# A nanobody against an archaeal DUF371 protein

The target is a DUF371 domain-containing protein from Archaea.

Target sequence: MEFVIHAKGHENVRALHKTTLEITKETYLTPRGDCIIGVSADKSMQDFPEEFKEKIRKSKRIIVEIEVEGIKDVVIGRGDERLILSHPTDIVIRKSDFICPRTLMIKANKGAKDINREIVEKLKNGANLTFRIIVE

Starting nanobody: QVQLQESGGGLVQAGGSLRLSCAGSGRTDSILSVAWFRQAPGKEREFVSSISPRDGITVYRDSVKGRFTIARDNAANAVYLQMNSLKPEDTAVYYCAAEDYGVDGYYWGQGTQVTVSS

Numbering runs sequentially along each chain, not by an antibody scheme. The target's site is mostly loops, taking in T19, T20, E26, R32 and much of the stretch from R82 to R102. All structures and binding outcomes here are predictions, with no measurements behind them. Each candidate mutates the incumbent, the best nanobody so far, and is compared with it.

## CDR3 and the other binding loops

Q: After D104→Y in CDR3, does predicted binding go down?

A: Yes, it goes down, and the model cannot place the candidate reliably. D104 forms a salt bridge with the target's R94, hydrogen-bonds to its S96 and rests against its T19. Tyrosine is uncharged and much larger, so it probably suits this polar spot poorly.

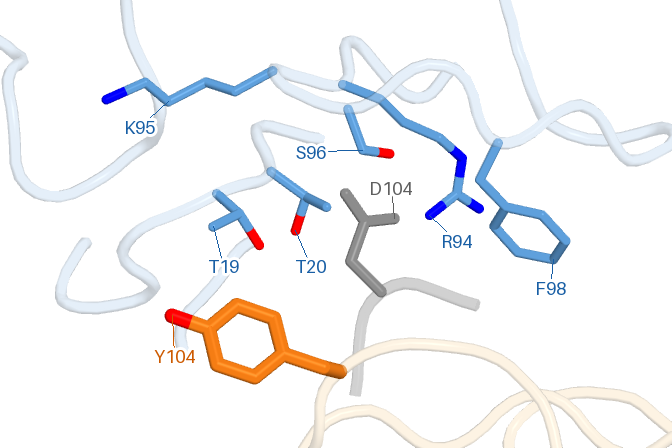
D104→Y overlaid on the earlier pose near target T19, R94 and S96, with the old side chain gray, the new one orange and target residues blue. Throughout, dashed lines are the polar contacts of just the one model drawn; the text follows the consensus of the predictions, so the two can differ.

Q: Does E99→A in CDR3 affect predicted binding?

A: It seems to: modelled binding weakens, with no dependable pose. E99 pairs with the target's R94 and R102 and lies against its F98. Alanine has neither the charge nor the reach, which likely explains the loss.

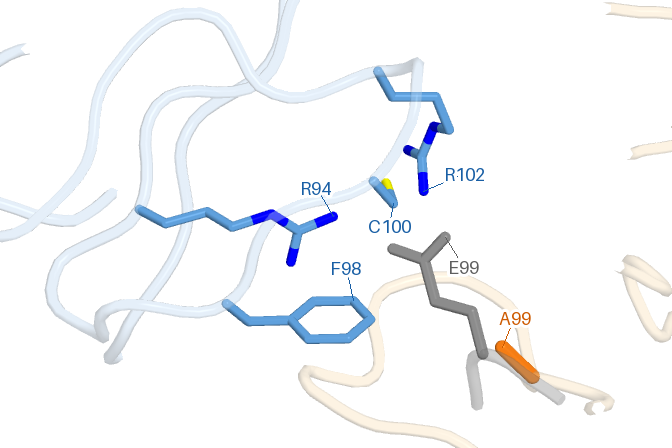
E99→A beside target R94, F98 and R102.

Q: What is the likely effect of D55→I + Y101→D, in CDR2 and CDR3?

A: A predicted loss in binding, with the pose uncertain. D55 sits near the target's like-charged E26, while Y101 hydrogen-bonds to its H17 and R32 through backbone atoms and leans on R32 and G33. Losing the ring may outweigh any relief from repulsion, but the two effects cannot be separated.

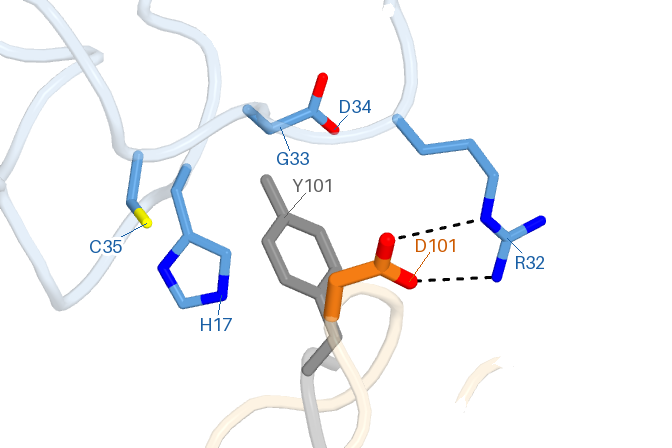
Y101→D near target H17, R32 and G33.

Q: Does D29→S + G105→P, in CDR1 and CDR3, bring stronger predicted binding?

A: No, predicted binding weakens, and no convincing pose emerges. D29 only brushes the target's R32, and G105 its F98, so contacts explain little. Proline could constrain the CDR3 backbone, though this pair cannot establish that.

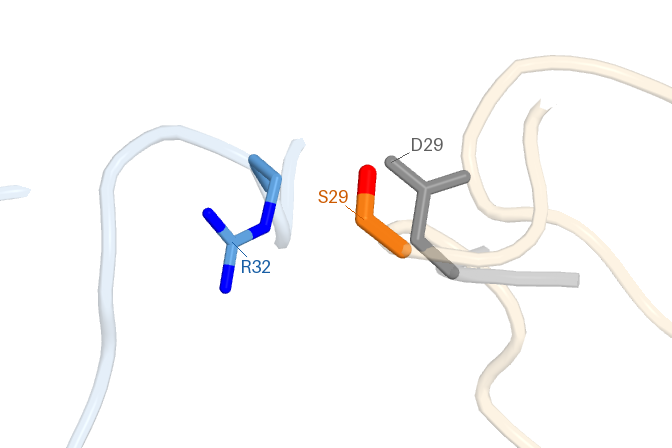
D29→S near target R32.

## CDR2 and the target loop around P88

Q: Which is predicted to bind more strongly, V59→I in CDR2 or the incumbent?

A: Neither; they look equivalent in the model, so valine stays. Isoleucine keeps valine's contact with the target's P101 and adds H87 and P88, while the binder's I57 loses the target's T89. The changes may simply offset each other.

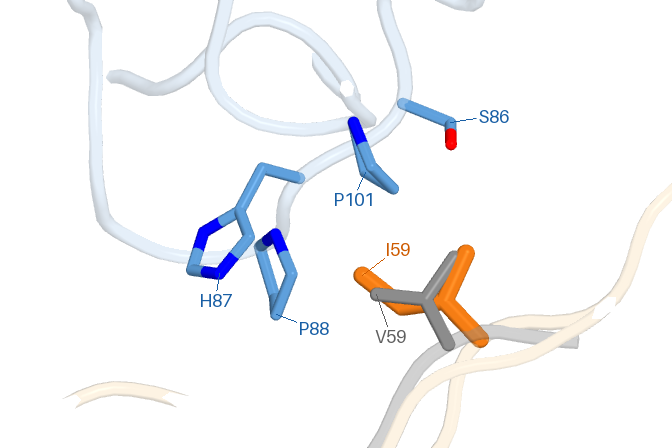
V59→I beside target H87, P88 and P101.

Q: Claim: I57→T + Y106→D, in CDR2 and CDR3, is predicted to bind better. Agree or disagree?

A: Disagree; it is predicted to bind worse. I57 rests on the target's P88 and T89, whereas threonine only grazes P88. At 106, aspartate keeps the target's F98 but loses C100. The binder's F37, Y101 and W108 gain contacts, yet two smaller, more polar side chains probably give up too much nonpolar surface.

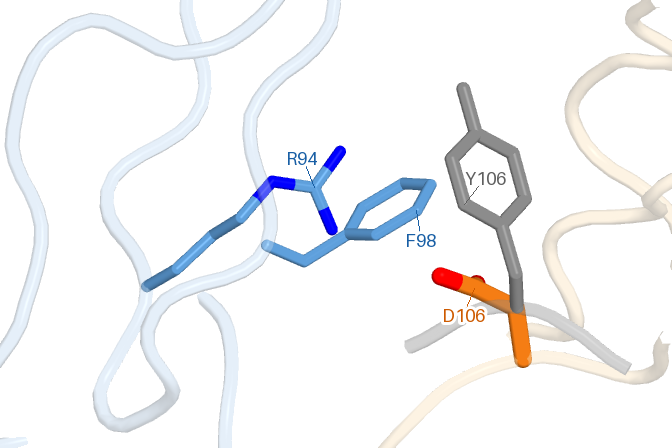
Y106→D near target R94 and F98, with the old binder overlaid on the new pose.

Q: With I57→N, does predicted binding fall?

A: Yes, it falls. Asparagine still meets the target's P88 but loses T89, and the binder's V59 picks up the target's H87. A polar amide is plausibly a poorer partner than isoleucine for a proline ring.

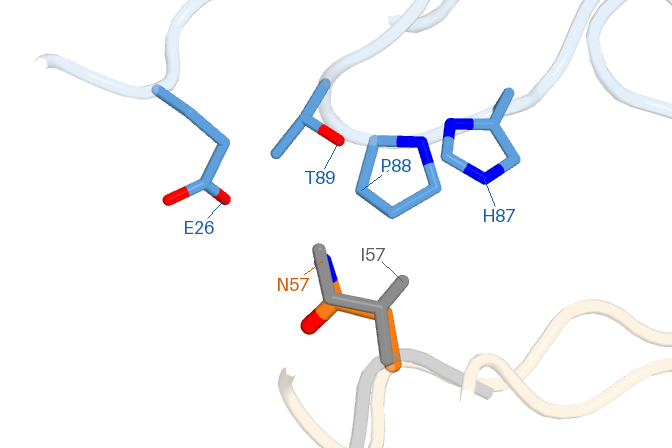
I57→N beside target H87, P88 and T89.

Q: Does I57→R make a difference to predicted binding?

A: It seems to: predicted binding weakens, and the placement becomes unreliable. A long, charged side chain apparently cannot replace isoleucine's compact fit against the target's P88 and T89, even with its acidic E26 nearby.

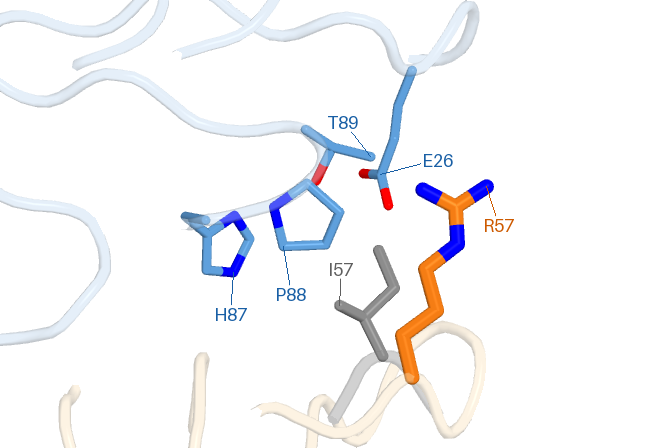
I57→R near target E26, P88 and T89.

## Side-chain size and shape in CDR3 and CDR2

Q: What is D104→E likely to do?

A: It gives a large predicted gain in binding and becomes the incumbent. Glutamate keeps the salt bridge to the target's R94 and the hydrogen bond to S96, now hydrogen-bonds to T19, and reaches T20 and F98. Elsewhere, the binder's V59 and E99 gain packing while R54, Y101 and Y106 lose some. One extra methylene seems to place the same charge better.

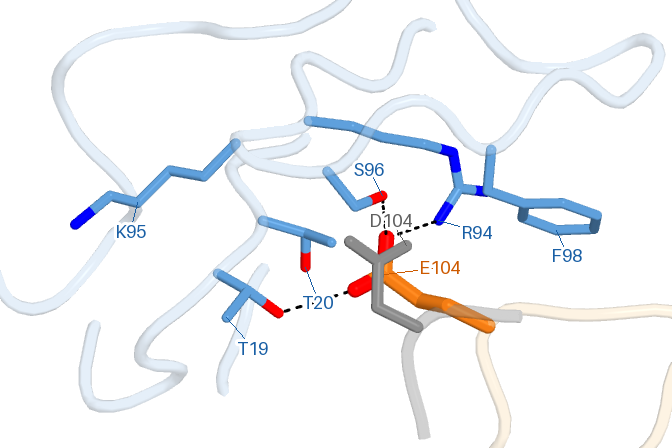
D104→E among target T19, T20, R94, S96 and F98.

Q: Does I57→Y give stronger predicted binding than the new incumbent?

A: No, predicted binding weakens. Isoleucine now rests only on the target's P88; tyrosine adds T89, and the binder's R54 gains a salt bridge to the target's E26. These added contacts do not account for the decline.

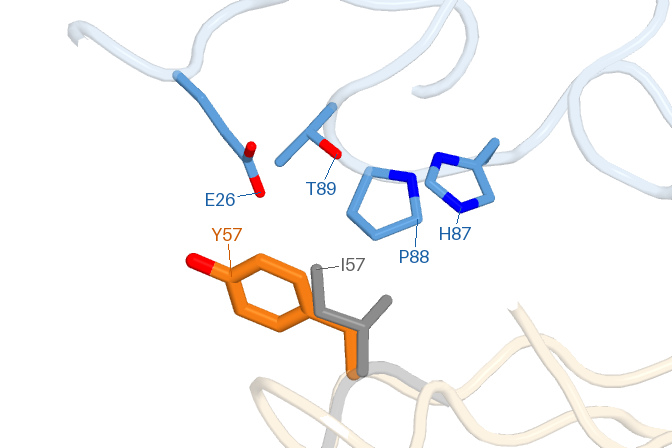
I57→Y near target E26, P88 and T89.

Q: Between I57→F and the incumbent, which has the stronger predicted binding?

A: The incumbent, by a wide predicted margin. Phenylalanine also adds the target's T89 to P88, and the binder's R54 gains a hydrogen bond to the target's Y28. Again the contacts offer no explanation. With polar, charged and aromatic replacements all faring worse, the position seems to prefer a compact aliphatic shape.

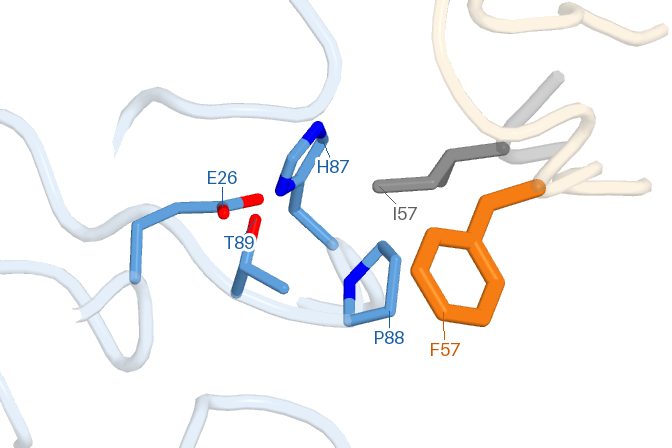
I57→F near target H87, P88 and T89.

Q: Claim: G105→P alone improves predicted binding. Agree or disagree?

A: Disagree; predicted binding is far worse. Glycine's faint contact with the target's F98 disappears and the pose shifts. The binder's E99 loses the target's F98 and C100, and V59 loses H87, while the binder's F37, E44 and Y101 find new contacts. Proline's rigid backbone probably disturbs CDR3 right beside E104.

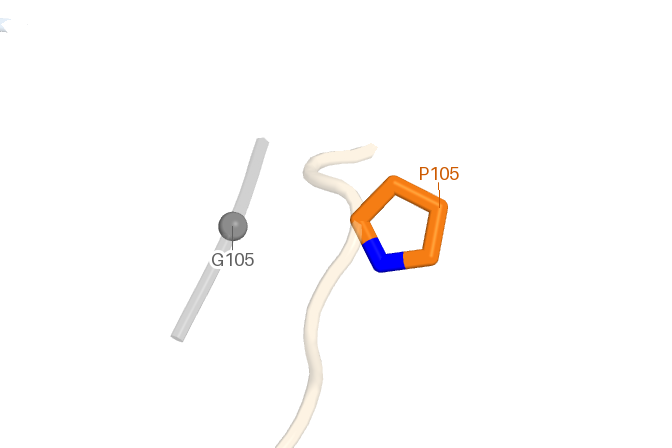
G105→P, with the old binder overlaid on the new pose and no target residue close enough to draw.

Q: After Y101→H + Y106→L, does predicted binding drop?

A: Yes, it drops sharply, leaving no trustworthy pose. In the incumbent, Y101 hydrogen-bonds to the backbone of the target's R32, and Y106 lies against its F98. Histidine is shorter and leucine lacks a ring, so either interaction could suffer.

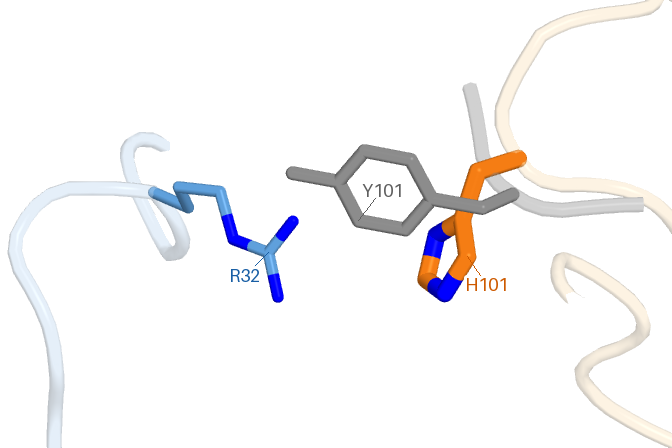
Y101→H overlaid on the earlier pose near target R32.

Q: Does E99→I + E104→Y change predicted binding?

A: It seems to: predicted binding weakens greatly, and the pose is unresolved. These glutamates both pair with the target's R94; E99 also pairs with R102, and E104 hydrogen-bonds to T19 and S96. Neutral replacements cannot form the salt bridges, a likely cause that fits the earlier single mutations at both positions.

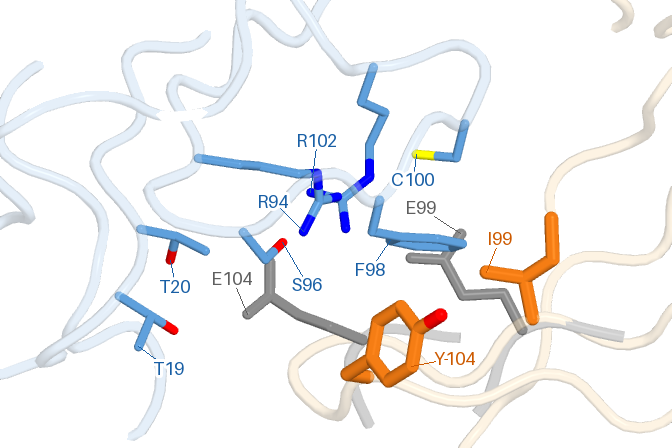
E99→I + E104→Y overlaid on the earlier pose near target T19, R94, S96 and R102.

## The margins of the interface

Q: What is the likely effect of D29→S alone?

A: No real change in predicted binding, so aspartate stays. Neither side chain holds a steady contact with the target. This points to proline as the liability in the earlier D29→S + G105→P candidate, although the incumbent has since changed.

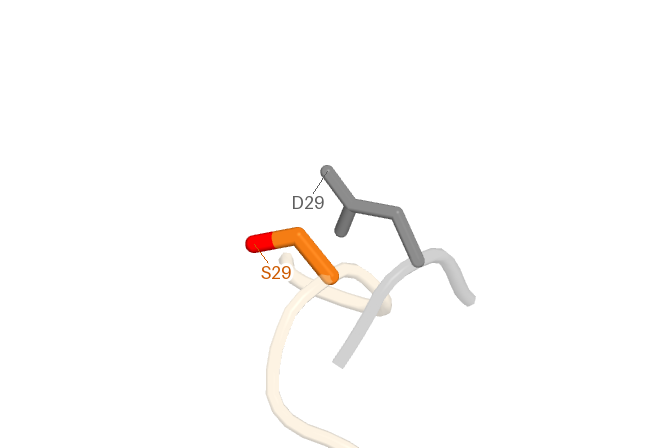
D29→S, with no target residue close enough to draw.

Q: Does S52→E + G105→S, in CDR2 and CDR3, strengthen predicted binding?

A: Yes, stronger binding is predicted, and both mutations join the incumbent. S52 has no lasting target contact, whereas glutamate hydrogen-bonds to the target's H87 and forms a salt bridge with R102, despite the like-charged D90 nearby. The binder's I57 also gains the target's H87. Serine at 105, like glycine, only skims the target's F98. The new polar contacts are a plausible reason, but neither mutation is tested alone.

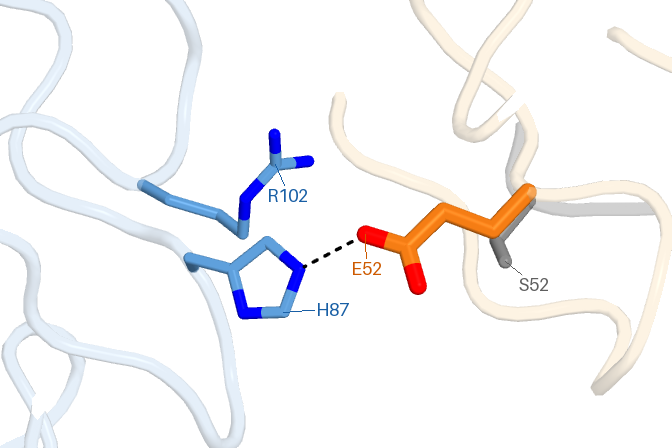
S52→E beside target H87 and R102.

Q: Which ranks higher in predicted binding, L32→F in CDR1 or the incumbent?

A: Neither; the predictions are about equal, so leucine stays. Phenylalanine presses against the target's R102, which leucine hardly reaches. However, the binder's E52 loses its salt bridge to that arginine, and E99 loses the target's C100, perhaps cancelling the benefit.

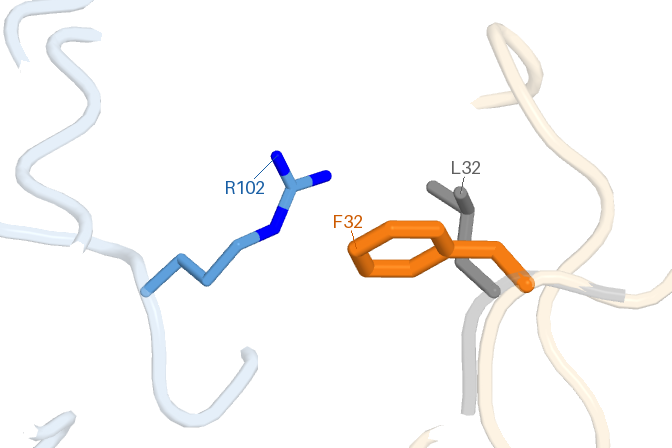
L32→F beside target R102.

## What the target wants from a binder

The best design carries S52→E + D104→E + G105→S. It is predicted to bind far better than the starting nanobody, with a confidently modelled interface.

Final nanobody: QVQLQESGGGLVQAGGSLRLSCAGSGRTDSILSVAWFRQAPGKEREFVSSIEPRDGITVYRDSVKGRFTIARDNAANAVYLQMNSLKPEDTAVYYCAAEDYGVESYYWGQGTQVTVSS

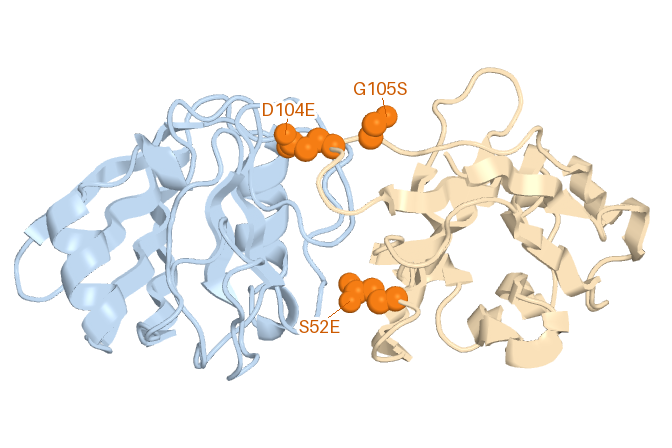
The final complex, with the target pale blue, the binder pale orange and side chains that differ from the start as orange spheres.

The predictions favor acidic side chains facing the target's R94 and R102. The binder's E99 bridges both, and position 104 does best with glutamate, which also reaches the target's T19 and S96. E52 adds a partner for the target's R102 and H87, though its benefit is seen only together with S105.

Around these charges, the predictions favor nonpolar packing: isoleucine at binder position 57 against the target's H87 and P88, and valine or isoleucine at 59 against its P101. Framework F47, never varied, covers the target's I84 and P101. The binder's Y101 and Y106 seem worth keeping, though each is changed only in paired mutations.

The predictions argue against removing the charge at binder positions 99 or 104, placing proline at 105, or putting polar or aromatic residues at 57. Extra contacts alone do not ensure better predicted binding.